Biochemist: We have two sequences, a target and a starting minibinder of 89 residues.
Target, the FAD assembly factor SdhE from Phenylobacterium: MIIDEARLKKLKFRAWRRGFREADLILGPFADRHVQGFTAAELDFFEDLLEQPDHDLYNWIIGRTPTPPEFDGEIMNRIKQFRFEAHEARGDDHGG
Starting binder: SLEEARVALKIADHRKKLAGPWERLMNAMEPWVNVLVEGDPAKAKELKKLEKQAYKAIDDFGKAMKNVGFSDRETEIFVNLMRRFIEPQ
Where do they meet?

Structural biologist: On a mostly helical face of the target. Lys9, Phe13, Trp16 and Arg17 run along one part, Phe20 to Leu25 form a loop, and Asp32, Phe82 and Arg90 lie near the edges. The binder covers it mainly with helix 1, helped by helix 3. Every structure and every binding effect discussed here is computed; none has been measured.

Biochemist: Start on helix 3 with leucine 81 to methionine. The leucine rests against the target's Trp16. What does this replacement do?

Structural biologist: Predicted binding is about the same, so the starting design stays the incumbent. Met81 still rests against Trp16. Both side chains are nonpolar and similar in size, which probably explains the small effect.

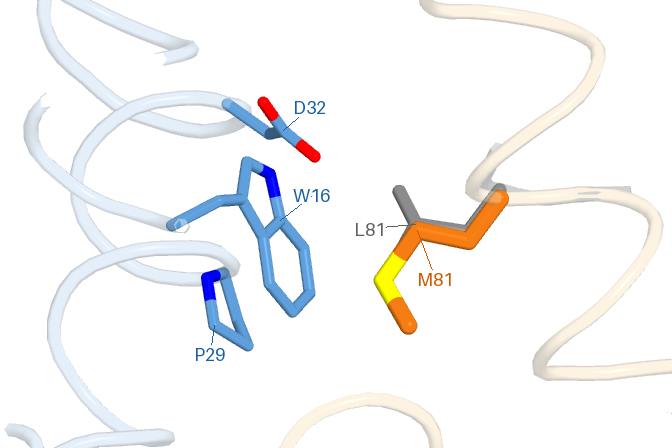
Leucine 81 to methionine, with the old side chain in gray, the new one in orange and the target's Trp16, Pro29 and Asp32 in blue. Throughout, dashed lines are the polar contacts of just the one model drawn; some don't hold up in repeat predictions, and the text doesn't count them.

Biochemist: Next, phenylalanine 85 to methionine, also on helix 3. The phenylalanine lies against the target's Lys9, Lys12 and Phe13, and its backbone hydrogen-bonds to Lys9.

Structural biologist: This design has stronger predicted binding and becomes the incumbent, so Met85 is carried forward. The methionine touches Lys12, Phe13 and Trp16, while the contacts with Lys9 disappear. A flexible, nonpolar chain may simply suit the two aromatic rings better than a rigid third ring does.

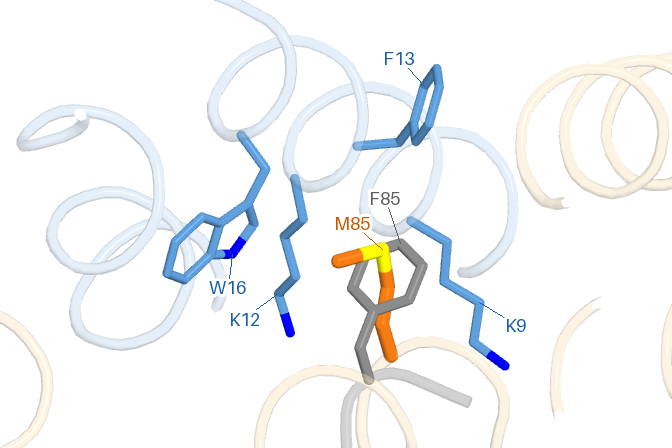
Phenylalanine 85 to methionine, beside the target's Lys9, Lys12, Phe13 and Trp16.

Biochemist: On helix 1, consider glutamate 30 to leucine. In the incumbent, the glutamate sits against the target's Phe13. Does losing its charge matter?

Structural biologist: Hardly, by the predictions: binding is about the same, and the incumbent stands. Leu30 keeps the contact with Phe13. The starting model also paired Glu30 with the target's Arg17, but the incumbent's model doesn't show that salt bridge, so perhaps little was there to lose.

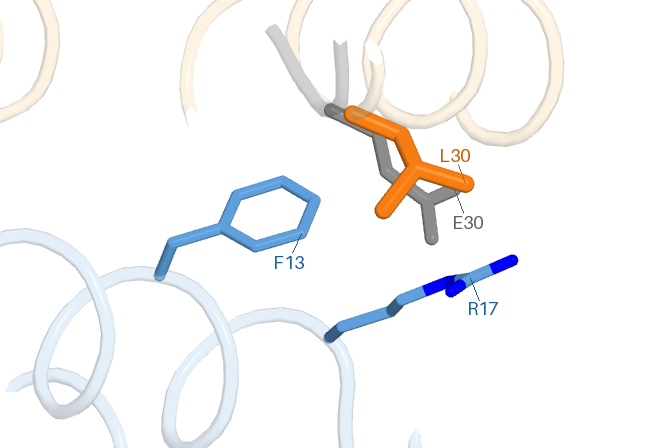
Glutamate 30 to leucine, with the target's Phe13 and Arg17.

Biochemist: Then leucine 36 to methionine, near the end of helix 1. The leucine lies against the target's Ala6 and Lys9.

Structural biologist: No real change in predicted binding, and leucine stays. Met36 reaches the same two residues, as one might expect when one nonpolar side chain stands in for another of similar size.

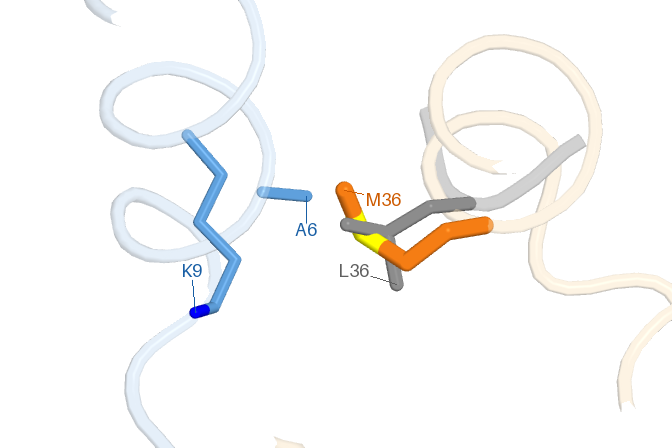
Leucine 36 to methionine, with the target's Ala6 and Lys9.

Biochemist: Leucine 18 to valine is a smaller step. That leucine only grazes the target's Phe20.

Structural biologist: Predicted binding holds level, so the incumbent is kept. Val18 makes a fuller contact with Phe20, but Leu2 loses its contact with the target's Ala86. The position seems too marginal for a modest change in size to count.

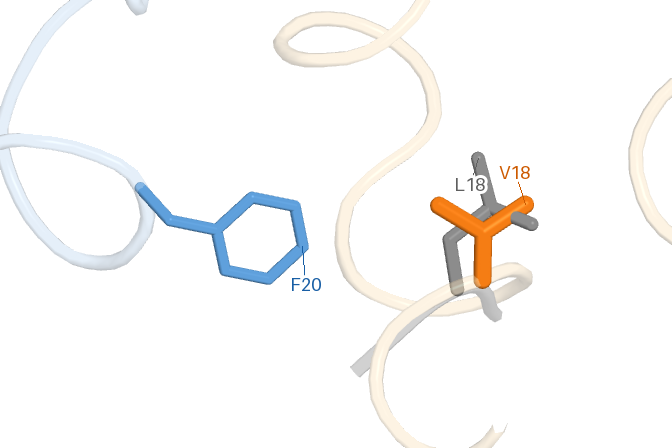
Leucine 18 to valine, with the target's Phe20.

Biochemist: Now two replacements together: leucine 36 to lysine and phenylalanine 78 to valine. Leu36 touches the target's Ala6 and Lys9, and Phe78, on helix 3, covers Trp16.

Structural biologist: Predicted binding is weaker, and neither is kept. Lys36 and Val78 both end up without a steady contact to the target. Lysine brings a positive charge close to the target's Lys9, and valine is much smaller than phenylalanine. Either could do harm, and this design can't separate them.

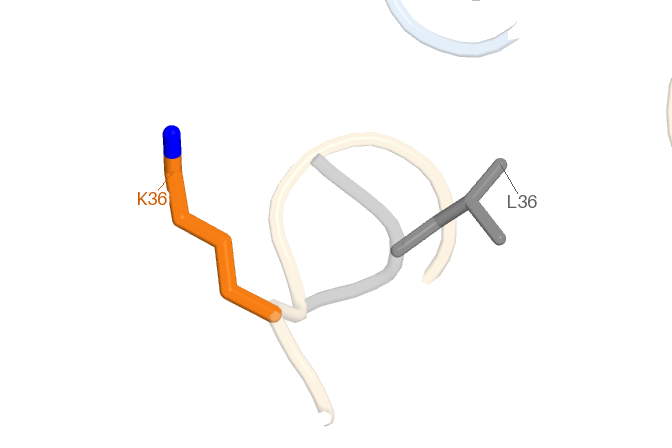
Leucine 36 to lysine, with the old binder laid onto the new pose; no target residue is close enough to be drawn.

Biochemist: Another pair: leucine 2 to histidine and arginine 15 to glutamate. Leu2 touches the target's Glu85 and Ala86, while Arg15 lies along Phe20.

Structural biologist: The design comes out about even in predicted binding, so the incumbent remains. His2 gains a hydrogen bond to Glu85 but leaves Ala86, and Glu15 still touches Phe20. Some contacts form elsewhere and others vanish, so the gains and losses may roughly cancel.

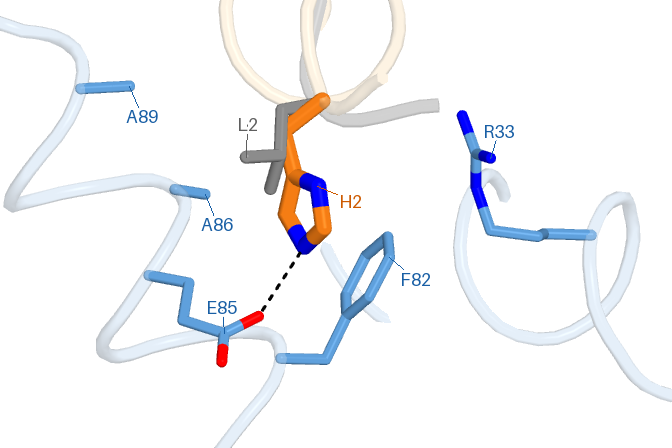
Leucine 2 to histidine, with the target's Arg33, Phe82, Glu85, Ala86 and Ala89.

Biochemist: At the far end, isoleucine 86 to tryptophan comes with glutamine 89 to asparagine. The backbones of Ile86 and Gln89 hydrogen-bond to the target's Lys9 and Glu5, and Gln89 also touches Glu5.

Structural biologist: That pair gives weaker predicted binding and is dropped. Trp86 reaches Phe13, but both backbone hydrogen bonds are gone, as are helix 1 contacts with Ala6, Lys9 and Lys10. The large tryptophan may disturb the local fit, though the asparagine could share the blame.

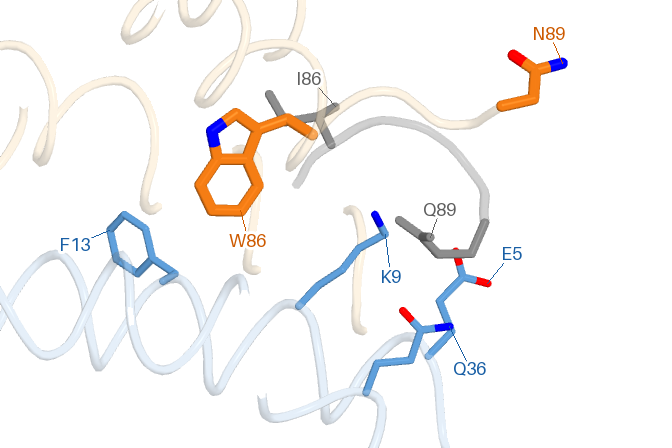
Isoleucine 86 to tryptophan and glutamine 89 to asparagine, with the target's Glu5, Lys9, Phe13 and Gln36.

Biochemist: Between those two sits Glu87, whose backbone hydrogen-bonds to the target's Lys9. What about glutamate 87 to aspartate?

Structural biologist: Predicted binding barely moves, and glutamate is retained. Asp87 has no steady contact with the target, and Gln89 also loses its touch on Glu5. The negative charge is preserved, but the contacts alone don't explain why those losses cost so little.

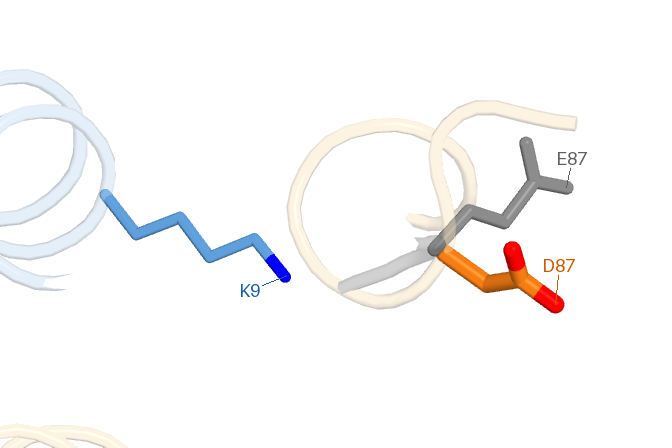
Glutamate 87 to aspartate, with the target's Lys9.

Biochemist: Return to two earlier positions at once: leucine 18 to isoleucine, beside the target's Phe20, and phenylalanine 78 to leucine, against Trp16.

Structural biologist: The two designs are about equal in predicted binding, so the incumbent stays. Ile18 touches Phe20 more firmly, and Leu78 still covers Trp16. Keeping a good-sized nonpolar side chain at 78 may be enough to hold that contact.

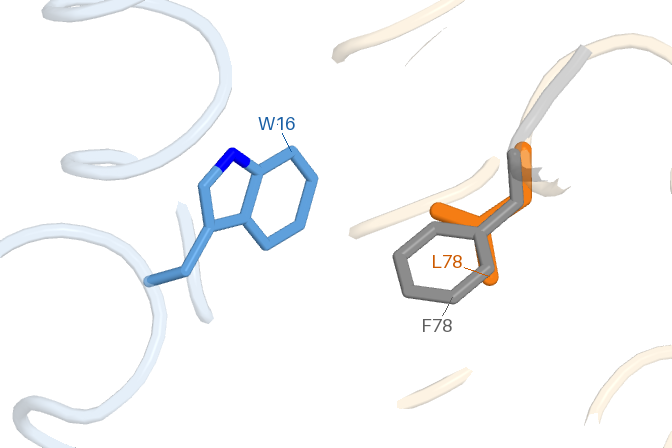
Phenylalanine 78 to leucine, with the target's Trp16.

Biochemist: Here is glutamate 4 to proline, joined by leucine 81 to methionine again. Glu4 lies near the start of helix 1, just brushing the target's Pro29, and Leu81 touches Trp16.

Structural biologist: Predicted binding is stronger, and this design becomes the incumbent, carrying Pro4 and Met81 along with Met85. Pro4 still only brushes Pro29, while Met81 touches both Trp16 and Asp32. Removing a negative charge near Asp32 may help. Methionine 81 alone made no difference in the earlier background, but proline was never tried alone, so the credit stays with the pair.

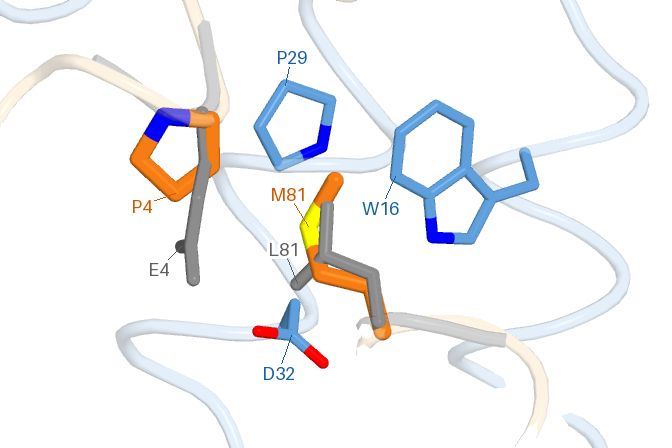
Leucine 81 to methionine and glutamate 4 to proline, with the target's Trp16, Pro29 and Asp32.

Biochemist: Could a larger side chain do more at position 8? Take alanine 8 to tyrosine, with glutamate 87 to glutamine. Ala8 touches the target's Trp16, Leu25 and Pro29; Glu87 makes its backbone hydrogen bond to Lys9.

Structural biologist: Predicted binding is far weaker, and both are rejected. Yet Tyr8 gains contacts with Phe20 and Ile26 and hydrogen bonds to the backbone of Gly19 and Phe20. Gln87 keeps the bond to Lys9. Crowding by the bulky ring is a plausible cause: Leu9 and Ala12 both lose contact with Asp24.

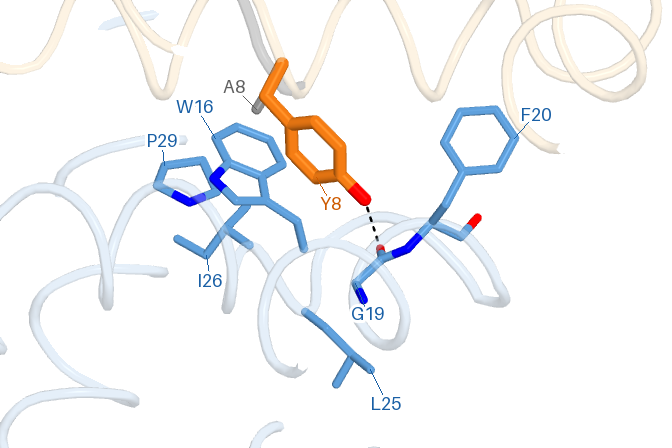
Alanine 8 to tyrosine, with the target's Trp16, Gly19, Phe20, Leu25, Ile26 and Pro29.

Biochemist: Then try alanine 8 to lysine by itself, starting from the same three contacts.

Structural biologist: Again, predicted binding is far weaker, and alanine remains. Lys8 hydrogen-bonds to the backbone of Gly19, but it leaves Leu25, as do Ile11, Ala12 and Trp22. Lysine, like tyrosine, is much larger than alanine, so lack of room is the simplest shared explanation.

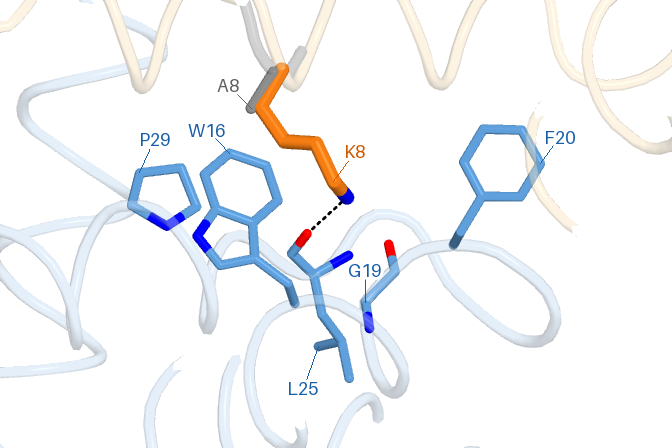
Alanine 8 to lysine, with the target's Trp16, Gly19, Phe20, Leu25 and Pro29.

Biochemist: What if phenylalanine 78 to methionine is combined with methionine 85 back to phenylalanine? Phe78 touches Trp16; Met85 touches Lys12 and Phe13.

Structural biologist: Weaker predicted binding, so the incumbent keeps Phe78 and Met85. Met78 still meets Trp16, and Phe85 recovers its contacts with Lys9. Meanwhile, Arg84 loses a salt bridge with the target's Asp32. The result agrees with the earlier preference for methionine at 85, but the change at 78 may contribute too.

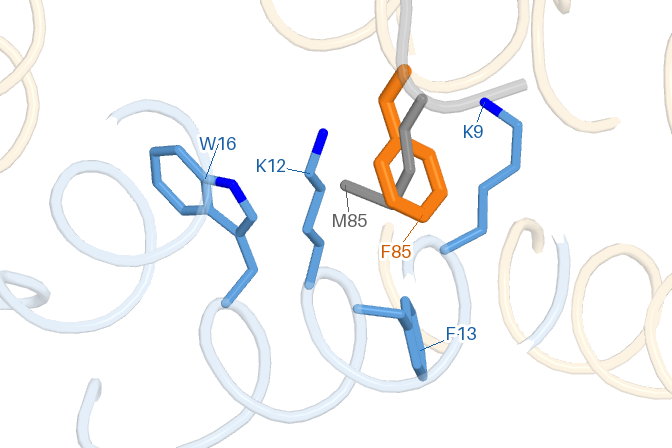
Methionine 85 to phenylalanine, with the target's Lys9, Lys12, Phe13 and Trp16.

Biochemist: Leucine 9 to histidine is next. The leucine sits among the target's Asp24, Ile26, Ala86, His87 and Arg90.

Structural biologist: Predicted binding is weaker, and leucine stays. His9 keeps to His87 and Arg90, adding a hydrogen bond to the latter, but loses the other three. A polar ring probably replaces leucine's nonpolar contacts poorly.

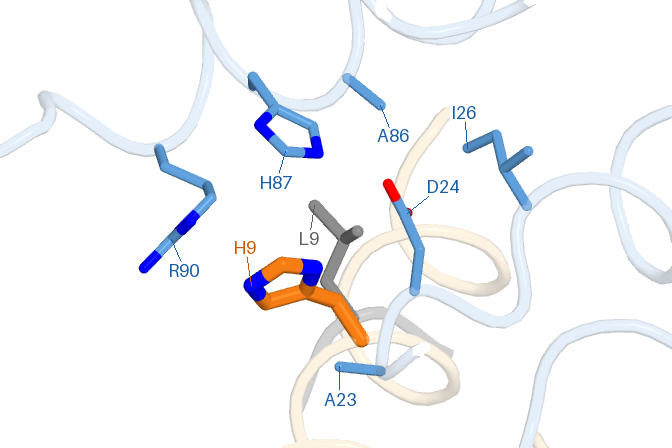
Leucine 9 to histidine, with the target's Ala23, Asp24, Ile26, Ala86, His87 and Arg90.

Biochemist: Last, arginine 15 to glutamine. The arginine hydrogen-bonds to the backbone of the target's Phe20 and Ala23 and lies against Phe20 and Arg21.

Structural biologist: There is little to choose between them in predicted binding, and arginine is kept. Gln15 still touches Phe20 and Arg21 but loses the hydrogen bonds. Those bonds may be worth little here, perhaps because they sit in reach of water.

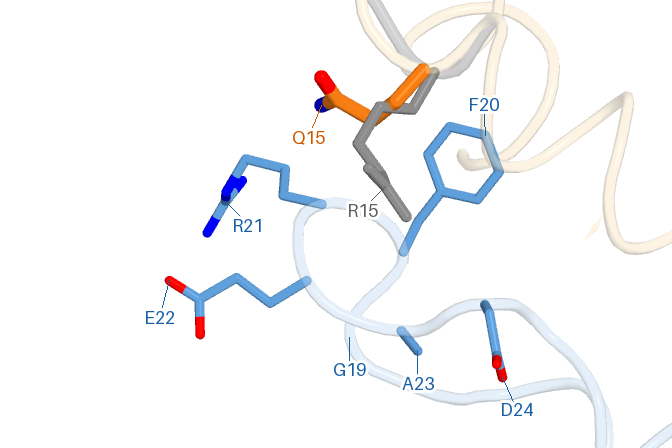
Arginine 15 to glutamine, with the target's Gly19, Phe20, Arg21, Glu22, Ala23 and Asp24.

Biochemist: Which design finishes as the overall best?

Structural biologist: The one with proline 4, methionine 81 and methionine 85. Its predicted binding is far stronger than that of the start.
Final binder: SLEPARVALKIADHRKKLAGPWERLMNAMEPWVNVLVEGDPAKAKELKKLEKQAYKAIDDFGKAMKNVGFSDRETEIFVNMMRRMIEPQ

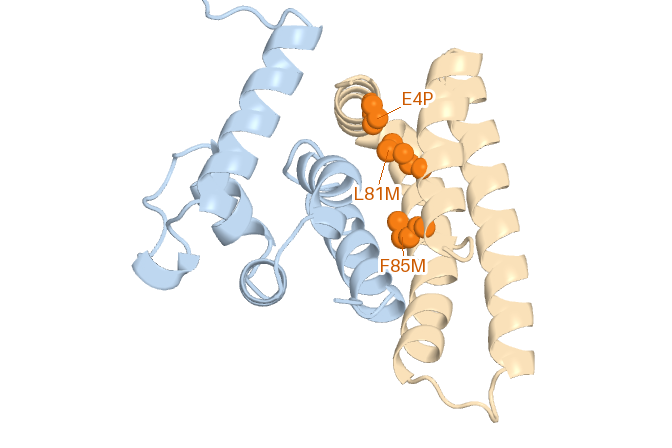
The whole final complex, with the target in pale blue, the binder in pale orange and the side chains that differ from the start as orange spheres.

Biochemist: So what does this target want from a binder?

Structural biologist: The predictions favor a small residue at position 8, where helix 1 runs close to Trp16, Leu25 and Pro29; both larger side chains tried there go with much weaker predicted binding, though one had a companion change. They favor a nonpolar leucine at 9, and methionine at 85 against Lys12 and Phe13. Proline 4 with methionine 81 is favorable as a pair.

Biochemist: And the less certain positions?

Structural biologist: At 36, leucine and methionine serve equally well, while lysine appears only in a weaker pair. At 78, phenylalanine or leucine can cover Trp16; valine and methionine appear only in weaker pairs, so their own effects are unknown. The same doubt covers tryptophan 86 and asparagine 89. Positions 2, 15, 18, 30 and 87 tolerate most of what was tried.

Biochemist: What should a designer avoid?

Structural biologist: Bulk at 8, above all, and polar groups in place of leucine 9. Extra contacts or hydrogen bonds are also a poor guide by themselves: tyrosine 8 gains several and still fares badly. The final model also pairs Asp13 with the target's Arg90 and Glu23 with Arg17. Those salt bridges suit the charges there, but neither position was varied, so their importance remains open.